# Reading a Binding Site: A Minibinder Against an AbiTii Domain-Containing Protein

The target is an AbiTii domain-containing protein from Flavobacteriales. The sequence shown may be only one domain of it.

Target sequence: MNYLKEIQTLKTELDIPLQKAKTLLEQTAGDIPAAIALYHQENITTIMAETECEYWEAESVYKRFNYNVEKAVKHIFSTSLTISVEDKRDTSERGMGYLVSALDTDLNNVSKRSIFIPIEDFDQYLLEDFKSVFPLYQPQWNKIEPHFNCTTSNVFDPTLCQKIITQLRQRTFTDDKVKIFIQKIIADVEEKLPTCGYIEVYGNI

The site brings together several separate stretches of the target. Helices supply Glu42, Thr45, Thr46, Met48, Ala49, Ile119 and Asp123. Loops add Glu52, Arg94 to Met96 and Cys150 to Thr151, and the chain's end contributes Tyr202 to Ile205. Acidic side chains therefore sit close to greasy patches and exposed backbone.

The binder is a 72-residue helical minibinder, and it is the first parent sequence.

Starting binder: GVTLEDVKNLARAFIRANKKQPNPIVLYVDFRFFLRGLPGASQEEKKELARHRRSKEFKAWFKAEVARVQAE

Everything below is in silico: a model predicts both the structures and how well each variant binds, and nothing is measured. Each variant is compared with the current parent sequence, which changes only when a variant is predicted to be better.

## 1. I25Y, R36M, A50H and R54K

Any binding penalty from I25Y, R36M, A50H and R54K together?

Yes, a large one is predicted, so the parent sequence stays. In the parent, binder Arg36 forms a salt bridge with target Glu54 and hydrogen-bonds to the backbone of Thr151; Met36 only packs on Thr151. Lys54 loses Arg54's salt bridge with Glu52, and His50 no longer touches Met96. Tyr25 gains a hydrogen bond to Glu50, but this does not rescue the variant. Methionine's inability to replace arginine's polar contacts may contribute, though the four substitutions cannot be separated.

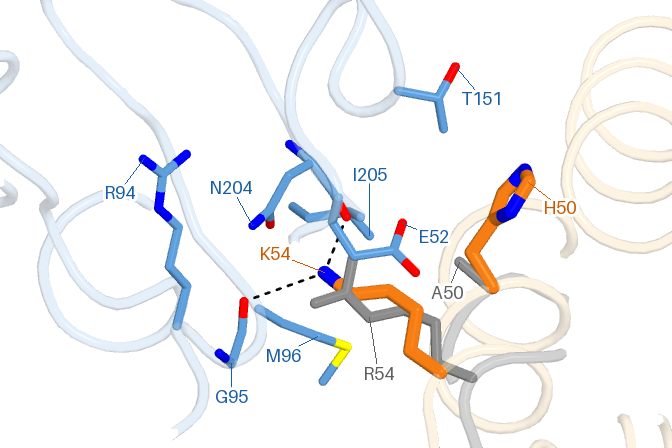
Close-up of R54K and A50H, old side chains gray and new ones orange, with target residues including Glu52, Met96, Asn204 and Ile205 in blue. Here and below, any dashes link polar atoms that lie close in one sampled model; some don't hold up in repeat predictions, and the text doesn't count them.

## 2. Q43M, K47M and R53H

Pick the right word for the predicted binding of the Q43M, K47M and R53H variant: stronger or weaker?

Weaker, by a wide margin, and the parent sequence is kept. There, binder Gln43 hydrogen-bonds to the backbone of target Cys150, Lys47 pairs with Asp123 and packs on Ile119, Cys150 and Ile205, and Arg53 pairs with Glu52. The model finds no reliable pose for the variant, so its new contacts cannot be read. One likely factor is that uncharged methionine cannot pair with Asp123.

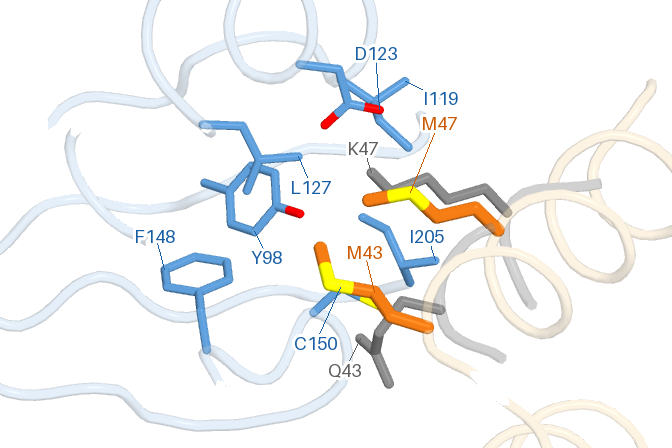
Close-up of K47M and Q43M, with target residues including Ile119, Asp123 and Cys150.

## 3. R32S, R36K and R51H

Is the combination of R32S, R36K and R51H likely to be harmful to binding?

Yes, severely so by prediction, and the parent sequence is unchanged. Binder Arg32 sits on helix 2, where it pairs with target Glu52 and hydrogen-bonds to the backbone of Glu52 and Cys53. Arg36 reaches Glu54 and Thr151, while Arg51 only grazes Met96. No trustworthy pose emerges for the variant. Serine is short and uncharged, so it probably cannot do Arg32's work, but the blame may be shared.

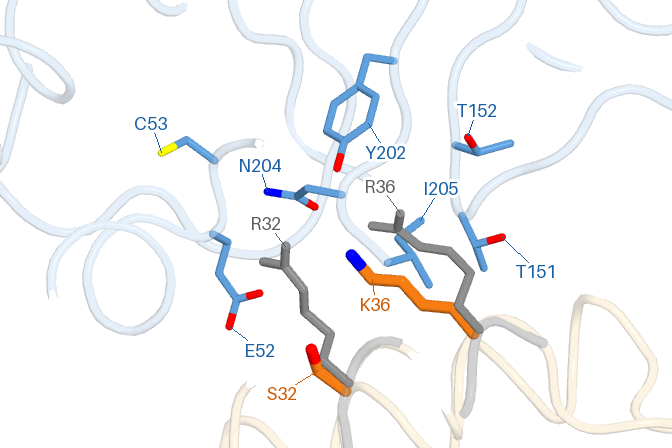
Close-up of R36K and R32S, with target residues including Glu52, Thr151, Tyr202 and Ile205.

## 4. V2I

Any binding penalty from V2I?

None is predicted, and no bonus either; the substitution is not carried forward. Binder residue 2 lies in a loop and has no steady contact with the target as either valine or isoleucine. Exchanging one greasy side chain for a similar one, away from the interface, plausibly changes little.

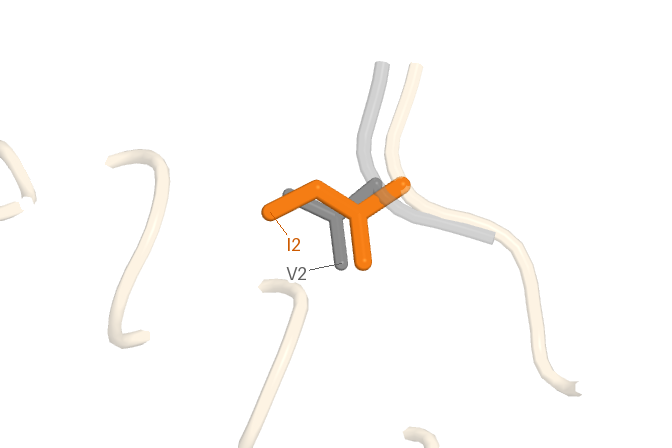
Close-up of V2I, where no target residue is near enough to be drawn.

## 5. R54F

Pick the right word for the R54F variant's predicted binding: stronger or weaker?

Stronger, and R54F joins the parent sequence. On helix 3, binder Arg54 pairs with target Glu52 and hydrogen-bonds to the backbone of Arg94, Gly95 and Asn204. Phe54 gives up all of that and packs on Glu52, Gly95, Met96 and Asn204 instead. Nearby, binder Arg36 gains hydrogen bonds to Tyr202 and to the backbone of Asn204 and Ile205. As this is a single substitution, the gain belongs to it; a likely reason is that a large aromatic ring suits the greasy surface of Met96.

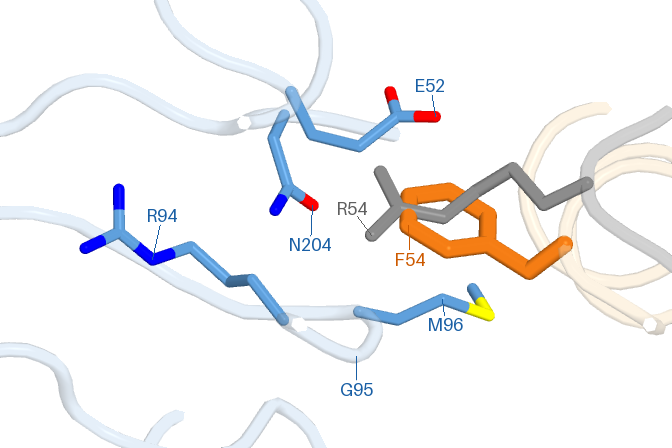
Close-up of R54F, with target residues Glu52, Arg94, Gly95, Met96 and Asn204.

## 6. R32L, R36E, R53W and F54Q

Is the set R32L, R36E, R53W and F54Q likely to be harmful to binding?

Yes, very harmful by prediction, so the parent sequence keeps its residues. In it, binder Arg32 and Arg53 both pair with target Glu52, Arg36 hydrogen-bonds around Thr151 and Tyr202 to Ile205, and Phe54 packs on Met96 and its neighbors. The variant has no dependable pose. Leucine at 32 can neither pair with an acid nor hydrogen-bond through its side chain, which may be part of the problem.

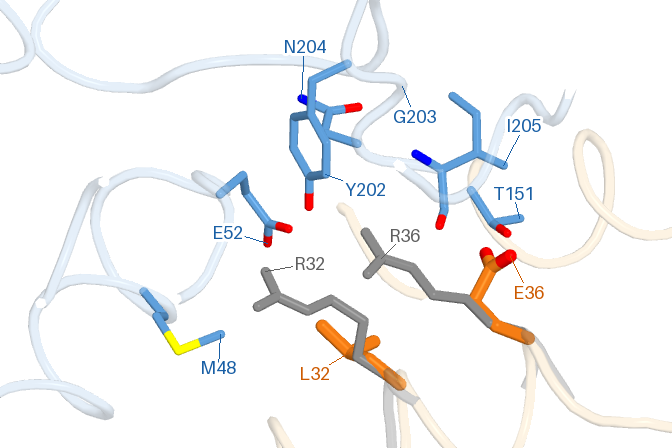
Close-up of R36E and R32L, the variant laid onto the earlier design's pose, with target residues including Glu52, Thr151, Tyr202 and Asn204.

## 7. P22Q, N23L and R53Y

Any binding penalty from P22Q, N23L and R53Y?

Yes, a heavy one is predicted, and none of the three is kept. In the parent sequence, binder Asn23 hydrogen-bonds to target Glu42 from a loop, Pro22 lightly touches Gln27, and Arg53 pairs with Glu52 and hydrogen-bonds to the backbone of Asn204. The variant's pose is too uncertain to interpret. Leucine's greasy side chain cannot replace the hydrogen bond to Glu42, a possible but unproven cause.

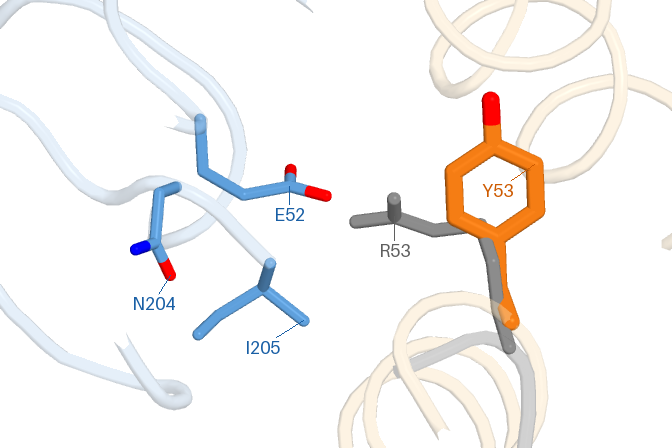
Close-up of R53Y, the variant laid onto the earlier design's pose, with target residues Glu52, Asn204 and Ile205.

## 8. V2I, R16Q and R36H

Pick the right word for the predicted binding of the V2I, R16Q and R36H variant: stronger or weaker?

Stronger, and all three substitutions enter the parent sequence. Binder residues 2 and 16 have no steady target contact before or after. His36 makes fewer hydrogen bonds than Arg36, but still packs on target Thr151 and bonds to the backbone of Ile205. Meanwhile, binder Arg32 swaps its salt bridge with Glu52 for hydrogen bonds to Tyr202 and the backbone of Thr151 and Gly203. The smaller histidine may leave Arg32 room to do this. V2I alone is neutral in the starting binder, but R16Q and R36H are not separated.

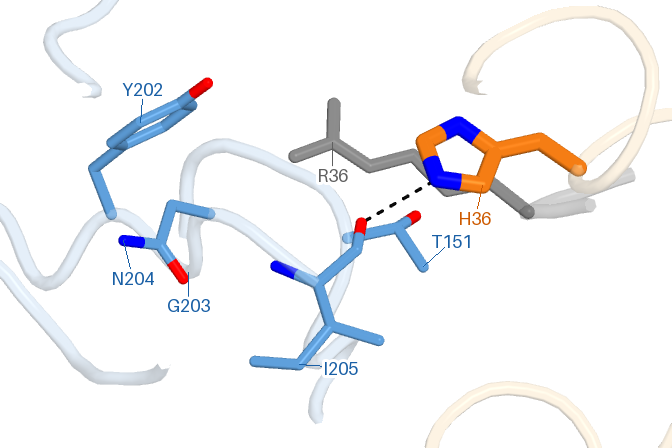
Close-up of R36H, with target residues Thr151, Tyr202, Gly203, Asn204 and Ile205.

## 9. Q21D, F33W, R53F and F54G

Is the combination of Q21D, F33W, R53F and F54G likely to be harmful to binding?

Yes, strongly so in the model, and the parent sequence stands. Binder Phe54 packs there on target Glu52, Gly95, Met96 and Asn204, while Arg53 hydrogen-bonds to the backbone of Asn204. Gln21 and Phe33 make only marginal contacts, with Gln27 and Glu42 and with Met48 respectively. No firm pose is predicted for the variant. Glycine has no side chain to fill Phe54's place, a probable contributor among four changes.

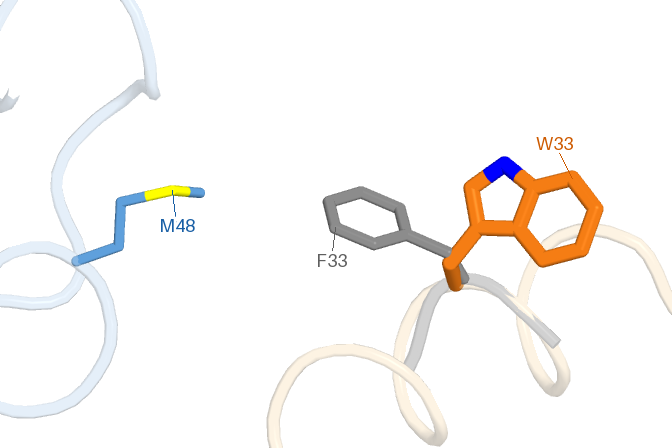
Close-up of F33W, the variant laid onto the earlier design's pose, with target residue Met48.

## 10. I25T, D30Q and F62M

Any binding penalty from I25T, D30Q and F62M?

None is predicted, and no bonus either, so the parent sequence does not change. Binder Thr25 still packs on target Thr46, just as Ile25 does. Residues 30 and 62 have no steady contact with the target in either version. The preserved contact at 25 fits the flat result.

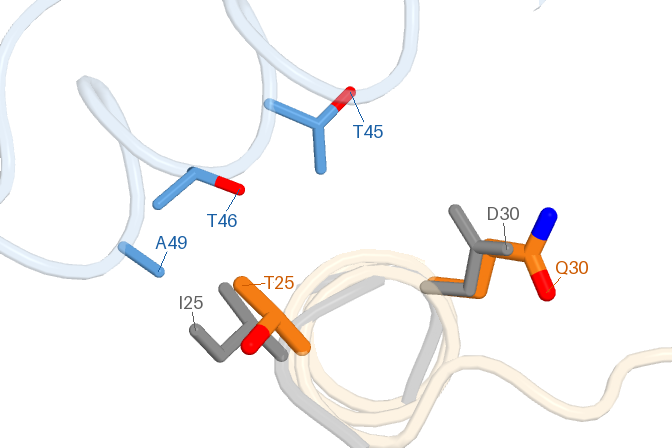
Close-up of I25T and D30Q, with target residues Thr45, Thr46 and Ala49.

## 11. K20E, F33H, A50V and F54D

Pick the right word for the predicted binding of the K20E, F33H, A50V and F54D variant: stronger or weaker?

Weaker, by a large amount, and the parent sequence remains. The binder shifts to a different pose. His33 finds a hydrogen bond to target Glu200 and packs on Tyr202, but Val50 and Asp54 lose the steady contacts that Ala50 and Phe54 make with Met96 and its surroundings. Aspartate brings a negative charge to a spot beside Glu52, which may help drive the binder away, though the set does not isolate it.

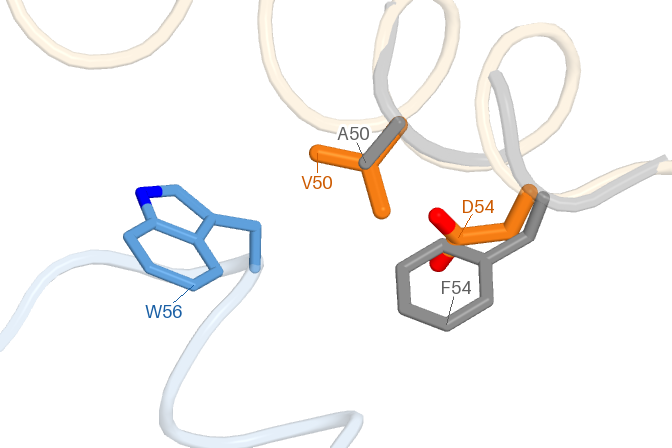
Close-up of F54D and A50V, the old binder laid onto the new pose, with target residue Trp56.

## 12. Q21N, I25V, Y28W and F62M

Is the set Q21N, I25V, Y28W and F62M likely to be harmful to binding?

No, it is likely beneficial, and all four substitutions are carried forward. Binder Asn21 now hydrogen-bonds to target Glu42, which Gln21 only brushes. Trp28 packs on Ala49, where Tyr28 has no steady contact. Val25 keeps its packing on Thr46, and residue 62 remains clear of the target. Tryptophan's broad aromatic surface plausibly helps cover Ala49, but the credit cannot be divided.

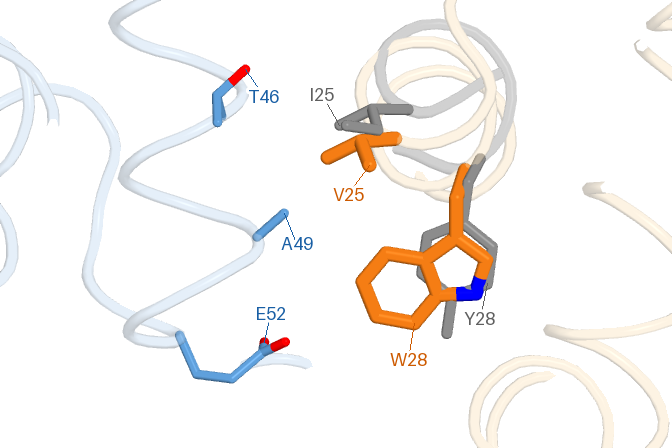
Close-up of I25V and Y28W, with target residues Thr46, Ala49 and Glu52.

## 13. H36N

Any binding penalty from H36N?

None is predicted, and no bonus either; His36 stays in the parent sequence. Binder Asn36 still packs on target Thr151 and hydrogen-bonds to the backbone of Ile205, as His36 does. Binder Lys47 also picks up packing on Ile205. Both side chains are polar and can hydrogen-bond, which probably explains the tie.

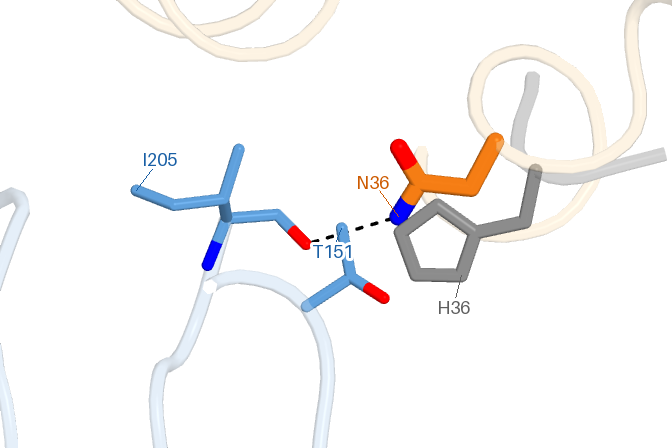
Close-up of H36N, with target residues Thr151 and Ile205.

## 14. V25Q, R32L and H36L

Pick the right word for the predicted binding of the V25Q, R32L and H36L variant: stronger or weaker?

Weaker, by a wide margin, so the parent sequence is retained. In it, binder Arg32 hydrogen-bonds to target Tyr202 and to the backbone of Thr151, Gly203, Asn204 and Ile205. His36 adds a bond to the backbone of Ile205, and Val25 packs on Thr46. The variant gives no pose worth reading. Leucine at 32 and 36 cannot make these side-chain hydrogen bonds, a likely but shared cause.

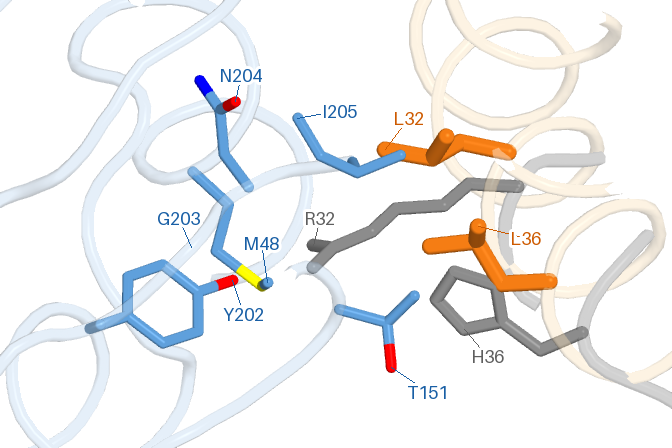
Close-up of R32L and H36L, the variant laid onto the earlier design's pose, with target residues including Thr151, Tyr202, Asn204 and Ile205.

## 15. F54N

Is F54N likely to be harmful to binding?

Yes, very harmful by prediction, and Phe54 stays. In the parent sequence it packs on target Glu52, Gly95 and Met96; with Asn54 the model no longer settles on a reliable pose. This substitution stands alone, so the loss is its own. Asparagine is smaller and polar, and probably cannot replace the aromatic packing.

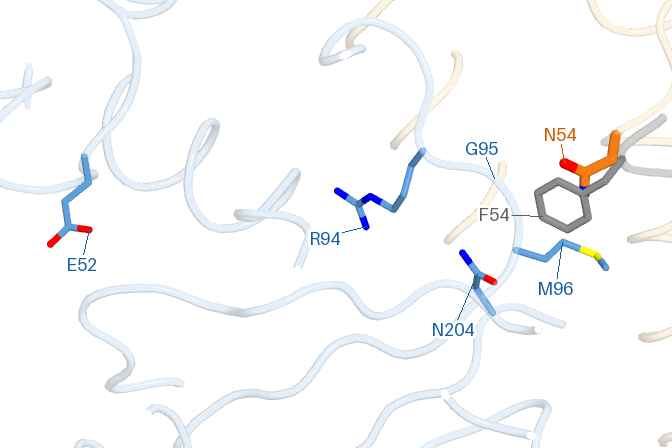
Close-up of F54N, with target residues Glu52, Arg94, Gly95, Met96 and Asn204.

## What this target wants from a binder

The best design overall is the parent sequence that emerges from the Q21N, I25V, Y28W and F62M variant. It is predicted to bind far more strongly than the starting binder.

Final binder: GITLEDVKNLARAFIQANKKNPNPVVLWVDFRFFLHGLPGASQEEKKELARHRFSKEFKAWMKAEVARVQAE

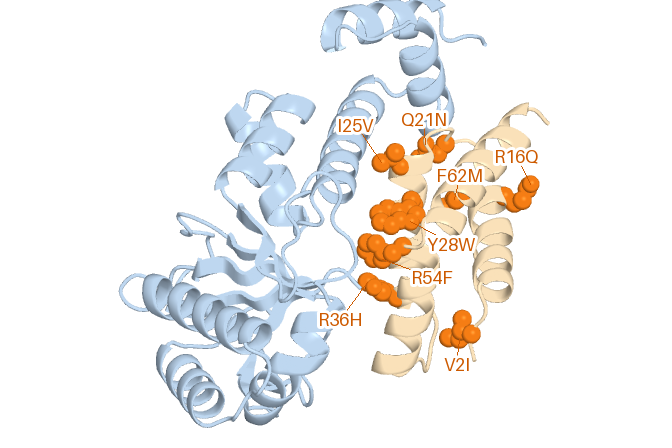
The whole final complex, target pale blue and binder pale orange, with side chains that differ from the start shown as orange spheres.

The predictions favor a large aromatic residue at binder position 54, against target Met96, Gly95 and Glu52. This is the best-supported lesson: phenylalanine beats arginine and asparagine in single substitutions. Lysine, glutamine, glycine and aspartate also appear there only in much weaker variants, though always alongside other changes.

Position 32 favors arginine, which can hydrogen-bond to Tyr202 and the backbone from Thr151 to Ile205; serine and leucine occur only in failing sets. Position 36 suits a modest polar side chain, with histidine and asparagine about equal, while methionine, lysine, glutamate and leucine appear only in losing combinations. Lysine at 47 matches the charge of Asp123, and small alanine at 50 fits beside Met96 and Ile205, but neither is tested alone.

Near Thr46, position 25 tolerates isoleucine, valine or threonine. Tryptophan at 28, over Ala49, and asparagine at 21, facing Glu42, arrive together in a better variant, so their separate worth is unknown. The predictions advise against trading the central arginine or lysine for greasy side chains, or placing small, polar or acidic ones at 54. Positions without target contact, such as 2, matter little by comparison.